Interviewer: The target is the TY-Chap N-terminal domain-containing protein from Actinomycetes.

Target sequence: MTEWAQLSTGLAAEMMRLGAGSVLRIGEDRTESPRFAQLRQLDDRIWAELVGDRWLGLEARAGAEGARILSAAGWQPPDADHADNWWVEWSWPLSSARYRALAAMIVEGLRDAFGIVDPAALTYAAWDESDGNRPLDLPALGLTRQN

Starting minibinder: MSKKEKKRKELQKFADKLKDELFEKQKEEAGYDPDDPDSVENFLDSYADELKEIKKKVKKKEKKLNK

Folding the sequences together gives this model.
């Protein structure tokens, strides 16, 4: 079972070793209105998103208070160019401090903006889009991998 | 695929190979254990510094490809 602090550290570590073309999704293992983060490693930047309220039922939404939390954490507001999701893009490579900051922004989004109580409710999927969507194993997350 | 796109993908594969080699070296030498928070913290600091060197090597290869 993983704690939020361990998830944050493990996420920073796993992001650093992703190859270009890698995608990582961390989210709830439920069918209706799953809240999630998604990250893409490109050859010259890293791109992260959190699901926007447009895609969520009323009870799952971040709402006005969640939006204040996400803005304060450094997320850019949803827009059409980013599928109406919250987003950031940073030039690769990042320093260790910036990887830790991005991981914290993701964790704070899931924990504080969306109110997810237990990180054990989260699963992940990771794959390499440049290599036939080959699944990637990210053990430092301490999360169950989705099939 | 255009000549520019082929060059970009070659550099991408080169960078990814260097990242994989660095990860395997650090795992073997440092005993990286995803269940040990101190091990993961140490990896974070050492691996991130090496990414800067990988970017330098990729730039050198890009210059060779442009000649």
């Amino acid at each position: 079972m993983t704690e939020w602090a361990q998830l944050s550290t493990g996420l920073a570590a796993e992001m650093m070793r992703l190859g270009a073309g890698s995608v990582l999704r961390i989210g709830e293992d439920r069918t209706e209105s799953p809240r999630f983060a998604q990250l893409r490693q490109l050859d010259d930047r890293i791109w992260a998103e959190l699901v926007g309220d447009r895609w969520l039922g009323l009870e799952a939404r971040a709402g006005a208070e969640g939006a204040r939390i996400l803005s304060a954490a450094g997320w850019q507001p949803p827009d059409a160019d980013h599928a109406d999701n919250w987003w950031v893009e940073w030039s690769w490579p990042l320093s260790s401090a910036r990887y830790r900051a991005l991981a914290a922004m993701i964790v704070e989004g899931l924990r504080d903006a969306f109110g997810i109580v237990d990180p054990a409710a989260l699963t992940y999927a990771a794959w390499d889009e440049s290599d036939g969507n080959r699944p990637l194993d990210l053990p430092a997350l301490g999360l169950t991998r989705q099939n | 695929m255009s000549k520019k796109e082929k060059k970009r993908k070659e550099l991408q594969k080169f960078a990814d190979k260097l990242k994989d080699e660095l990860f395997e070296k650090q795992k073997e030498e440092a005993g990286y254990d995803p269940d040990d928070p101190d091990s993961v913290e140490n990896f974070l600091d050492s691996y991130a510094d090496e990414l800067k060197e990988i970017k330098k090597k990729v730039k050198k290869k890009e210059k060779k490809l442009n000649k």

Designer: All structures and outcomes here are computed, with each effect drawn from a comparison of predicted complexes rather than from measurement.

Interviewer: What does F43E do in the binder's second helix?

Designer: It comes out behind in the prediction. F43 only grazes target A13 and M16, yet with glutamate the binder has no reliable placement. A charge may be unwelcome beside those nonpolar residues, or the ring may support the binder's own fold.

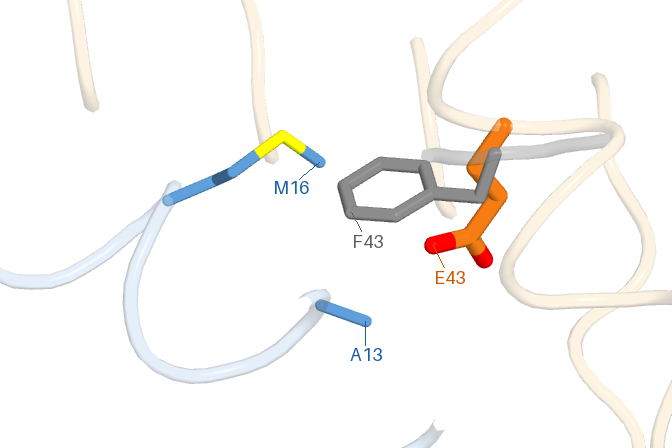
F43E overlaid on the parent pose near target A13 and M16, with the old side chain gray, the new one orange and target residues blue. Only one of the repeated predictions is pictured each time, with dashes for its possible hydrogen bonds; the text counts only contacts that most of the models share.

Interviewer: And L44Y, next door?

Designer: The predicted effect is negative. L44 nestles against target A12, A13, M16 and R100, whereas the tyrosine variant's pose is uncertain. I infer that this largely nonpolar site has trouble fitting a big, rigid ring.

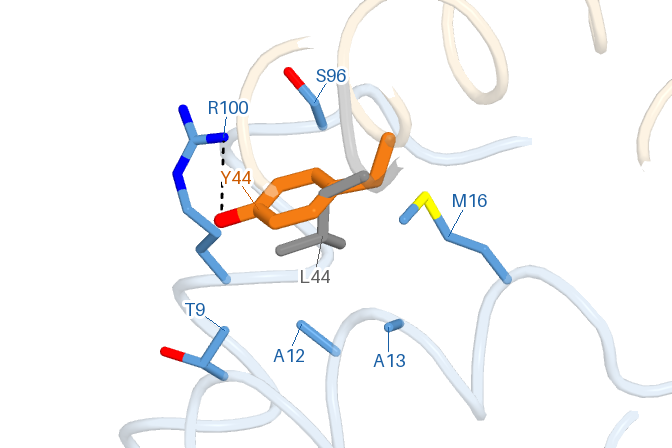
L44Y among target A12, A13, M16 and R100.

Interviewer: How does E41I fare?

Designer: It is predicted to destabilize the complex. E41 hydrogen-bonds to target T9 and forms a salt bridge with R100. Isoleucine can do neither, which may be why no dependable pose emerges.

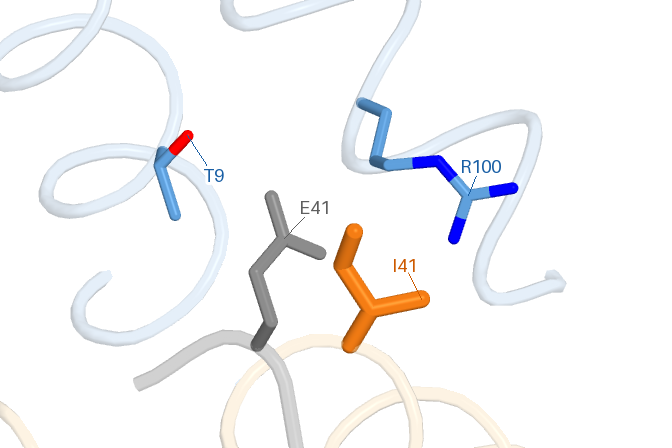
E41I beside target T9 and R100.

Interviewer: What about V40F?

Designer: The modelled interaction gets weaker. V40 rests against target T9, and with phenylalanine the docking becomes uncertain, perhaps because the ring needs more room. The starting design is still the parent sequence.

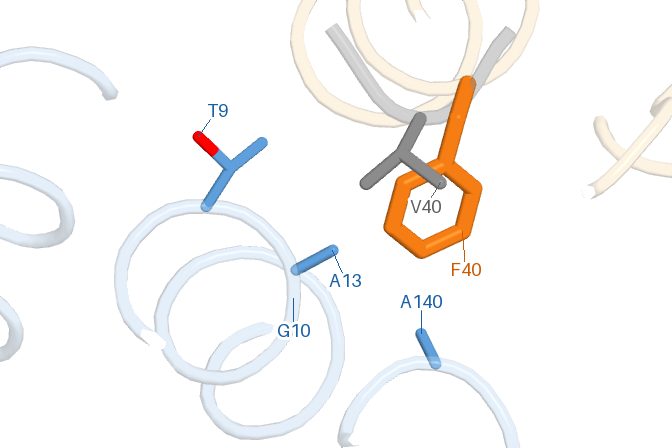
V40F overlaid on the parent pose near target T9, G10, A13 and A140.

Interviewer: What happens with D16N, in the first helix?

Designer: It comes out far ahead in the prediction and becomes the parent sequence. Asparagine keeps aspartate's contact with target G19 and its hydrogen bond to the A20 backbone, and also lies against A20. Binder Q12 gains a hydrogen bond to target D43 and L51 reaches target M16, although P34 leaves target P139 and A140, and E41 loses its bond to T9. Shedding a negative charge near the acidic D43 while keeping the same shape plausibly helps.

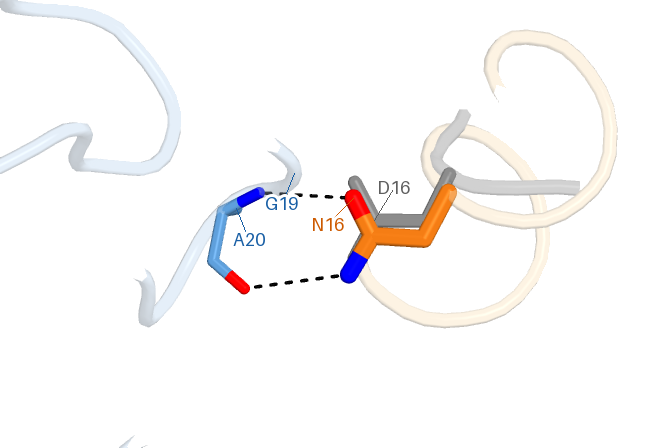
D16N beside target G19 and A20.

Interviewer: How does R8L/L44E compare with that?

Designer: The predicted effect is strongly negative, with no trustworthy pose. Leucine cannot replace R8's salt bridge to target D43, and glutamate brings a charge where L44 meets target A13 and M16. Either could be responsible.

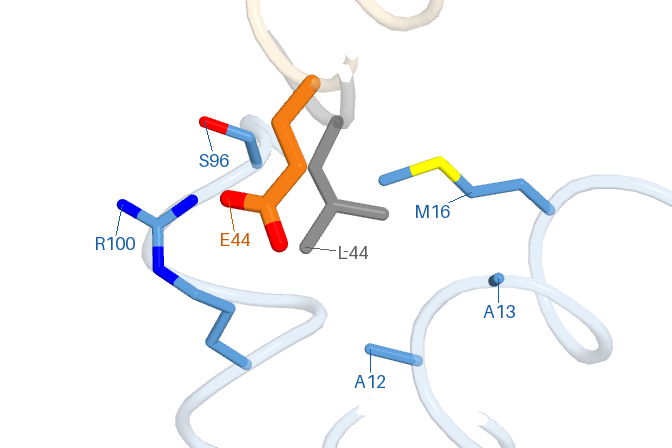
L44E overlaid on the parent pose near target A13, M16 and R100.

Interviewer: And Q12T/L44W?

Designer: The modelled interaction gets much weaker, and the binder's placement is again unresolved. Threonine may be too short for Q12's hydrogen bond to target D43, and tryptophan too large for leucine's spot by target M16. The two effects can't be separated.

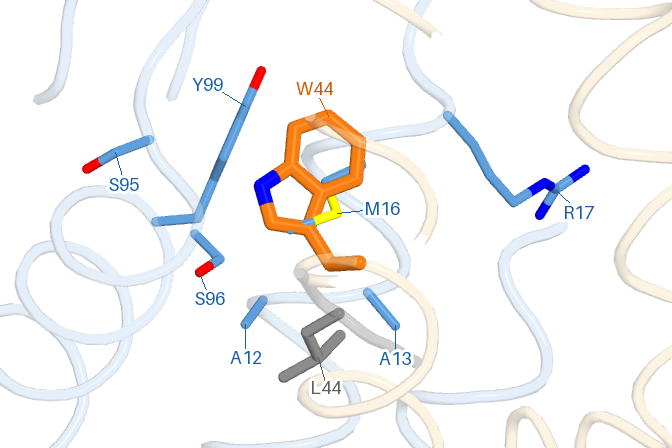
L44W overlaid on the parent pose near target A13, M16, S96 and Y99.

Interviewer: What does K55R do, further along the second helix?

Designer: This variant comes out behind in the prediction. Like lysine, arginine lies against target W92 and P93, and it adds contact with D44 and a hydrogen bond to the D43 backbone. Binder P34 and E41 recover their lost contacts too. However, binder Q12 loses its hydrogen bond to target D43, and binder D45 its bond to target S96. Those losses may outweigh the gains, so extra contacts are no guarantee.

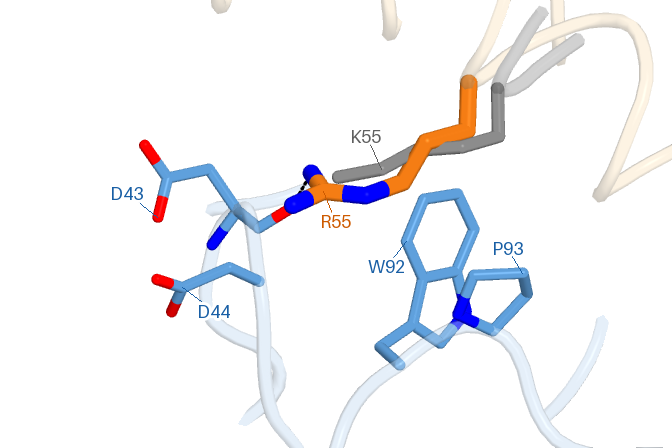
K55R near target D43, D44, W92 and P93.

Interviewer: Back in the first helix, what about N16F?

Designer: It is predicted to destabilize the complex. The ring touches target Q41, D43 and W92 as well as G19 and A20, but cannot make asparagine's hydrogen bond to the A20 backbone. The binder shifts, and the bonds from Q12 to target D43 and from D45 to target S96 disappear. A small neutral amide seems to suit this loop better than bulk.

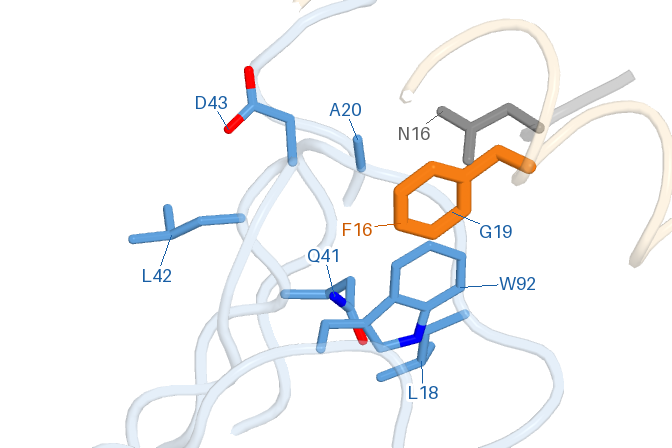
N16F near target G19, A20, Q41, D43 and W92, with the old binder overlaid on the new pose.

Interviewer: What is the result for L44I?

Designer: The modelled interaction gets much stronger, so this is the new parent sequence. Leucine touches target A13, M16 and R100 in the previous parent, and isoleucine adds T9, A12 and S96. Binder P34 returns to target P139 and A140, and E41 regains its hydrogen bond to T9, though D45 loses its bond to S96. The two side chains are equal in size, so branching closer to the backbone probably fits this surface better.

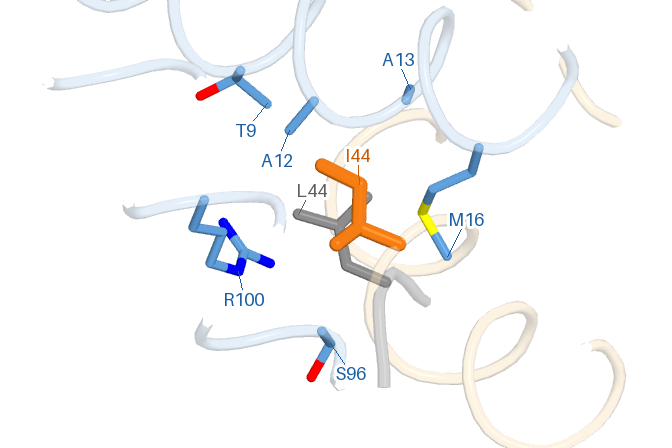
L44I among target T9, A12, A13, M16, S96 and R100.

Interviewer: Where does K19M/I44W land?

Designer: Far behind in the prediction. Methionine keeps K19's contact with target W92 but loses its hydrogen bond to the L18 backbone. Tryptophan retains only M16 of isoleucine's partners, moving to target W92, S95 and Y99 and bonding to the L94 backbone. The binder is displaced, and F23 leaves target R17. That fits crowding at position 44, but K19M may contribute.

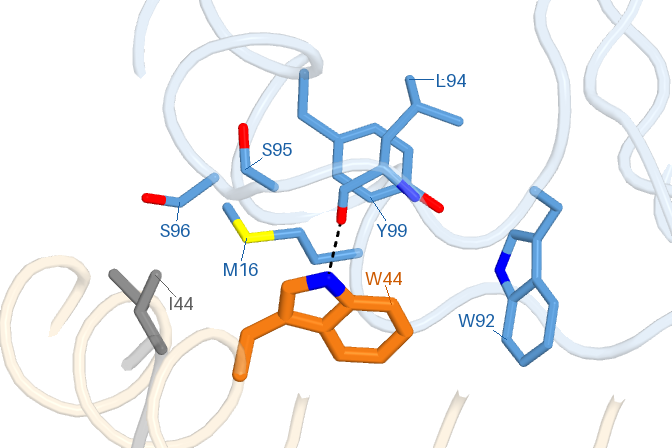
I44W near target M16, W92, L94, S95 and Y99, with the old binder overlaid on the new pose.

Interviewer: And the smaller side chains of I44T/Y47V?

Designer: Their predicted effect is negative. Threonine touches only target M16 and Y99, while valine has no consistent contact to replace Y47's with M16. The pose changes, and binder R8 and Q12 both lose their bonds to target D43. Together, the mutations probably leave too little nonpolar surface to hold the helix in place.

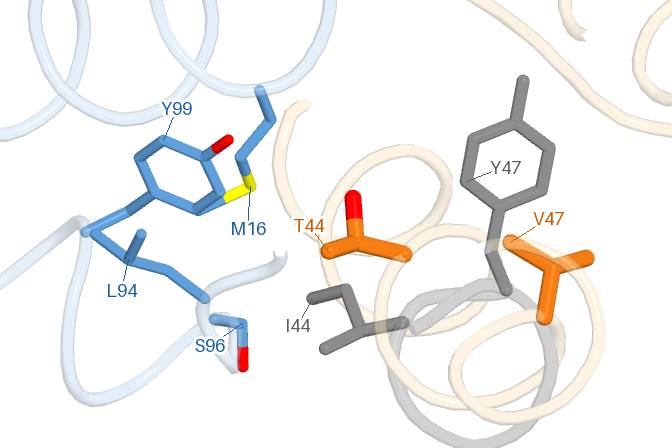
I44T/Y47V near target M16, S96 and Y99, with the old binder overlaid on the new pose.

Interviewer: What comes of K55L?

Designer: It is predicted to destabilize the complex considerably. Leucine still meets target W92 and P93, so the local contacts don't explain it. Elsewhere, binder L51 loses target M16 and Y99, and Q12 its bond to D43. Lysine's charge may suit the nearby target D43 and D44, but arginine's result suggests that shape matters too.

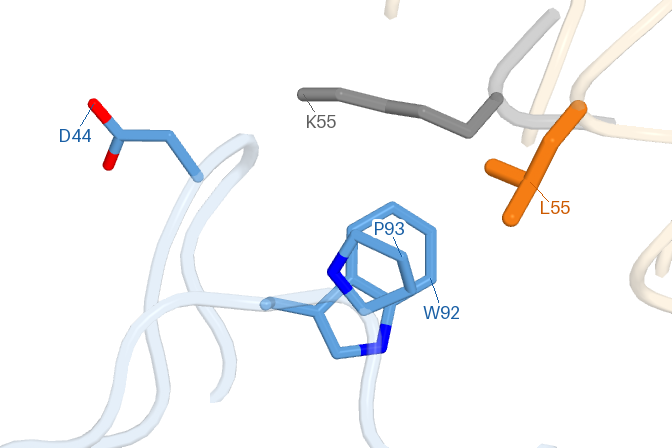
K55L near target D44, W92 and P93.

Interviewer: How about F23Y/D45E, one mutation in each helix?

Designer: The pair comes out ahead in the prediction and is carried forward. Tyrosine lies against target R17 as phenylalanine does, and binder Y47 now touches R17 too. Glutamate keeps aspartate's salt bridge with target R100 and restores the hydrogen bond to S96. Its extra length may help it reach both, though neither mutation can be credited alone.

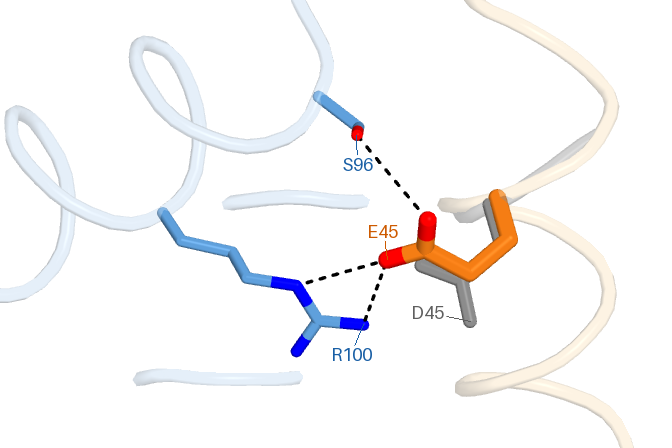
D45E beside target S96 and R100.

Interviewer: What does F43Y/A48V do to that parent sequence?

Designer: The modelled interaction gets far weaker. Tyrosine keeps F43's contact with target A13, while valine touches only S95 where alanine touches both S95 and S96. Binder K55 gains a hydrogen bond to the target's W92 backbone. These modest changes don't account for so large a drop. Valine might crowd the serines, or tyrosine's hydroxyl might be poorly placed.

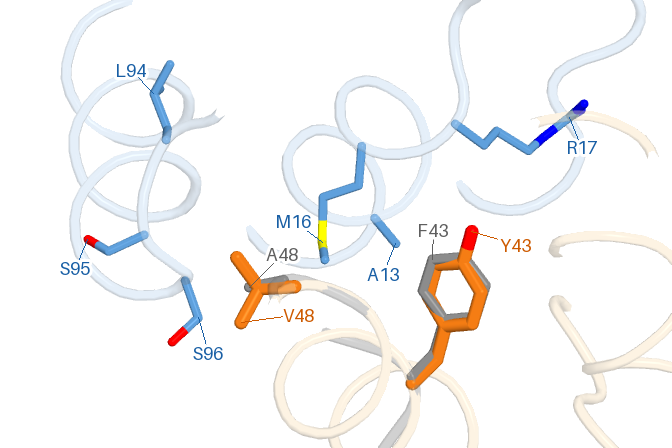
F43Y/A48V near target A13, M16, S95 and S96.

Interviewer: And P34R/F43T?

Designer: The predicted effect is heavily negative, and no convincing pose is found. In the parent sequence, P34 sits in the loop between the helices against target P139 and A140, and F43 touches target A13. Losing proline's rigidity, phenylalanine's bulk or both could unsettle the binder.

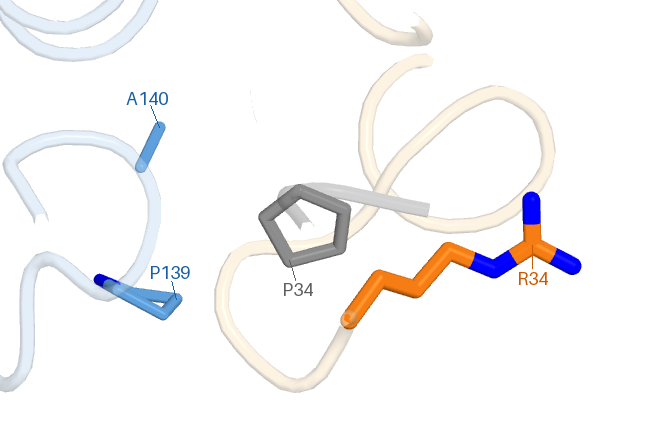
P34R overlaid on the parent pose near target P139 and A140.

Interviewer: Which design is best overall?

Designer: The one carrying D16N/F23Y/L44I/D45E. It comes out far ahead of the start in the prediction, with a confidently modelled interface.

Its sequence is: MSKKEKKRKELQKFANKLKDELYEKQKEEAGYDPDDPDSVENFIESYADELKEIKKKVKKKEKKLNK

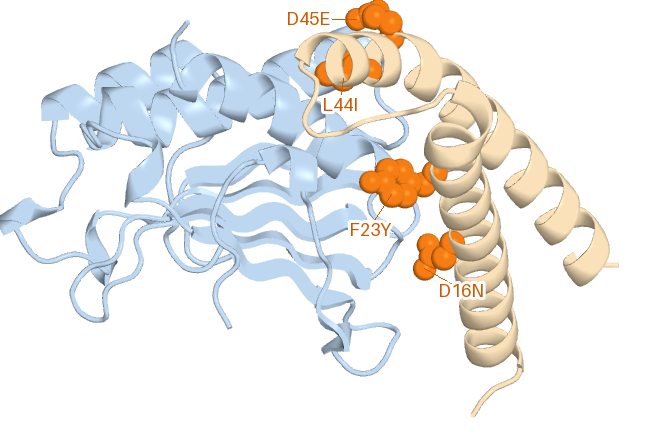
The final complex, with the target pale blue, the binder pale orange and the side chains that differ from the start as orange spheres.

Interviewer: So what does this target want from a binder?

Designer: The predictions favor a medium-sized nonpolar side chain at binder position 44, with isoleucine the best tried, against target T9, A13, M16, S96 and R100. Around it they favor keeping V40 and A48 compact, F43 and Y47 aromatic, and L51 against target M16, W92 and Y99. Glutamates at 41 and 45 pair with target R100.

On the first helix, they favor a neutral amide at 16, bonded to the target's A20 backbone. The best design also has R8 and Q12 engaging target D43, K19 bonding to the L18 backbone and Y23 against R17, with P34 in the loop meeting P139 and A140, though none of those was changed alone. At 55, beside target W92 and P93, lysine is preferred to arginine or leucine.

They argue against large rings at 16, 40 or 44, a charge at 43, and a nonpolar replacement at 41. Variants with a charged or small polar residue at 44 also fall behind, although each carries a second mutation. Every predicted gain comes from conservative mutations that refine the charge, branching or reach of residues already at the interface.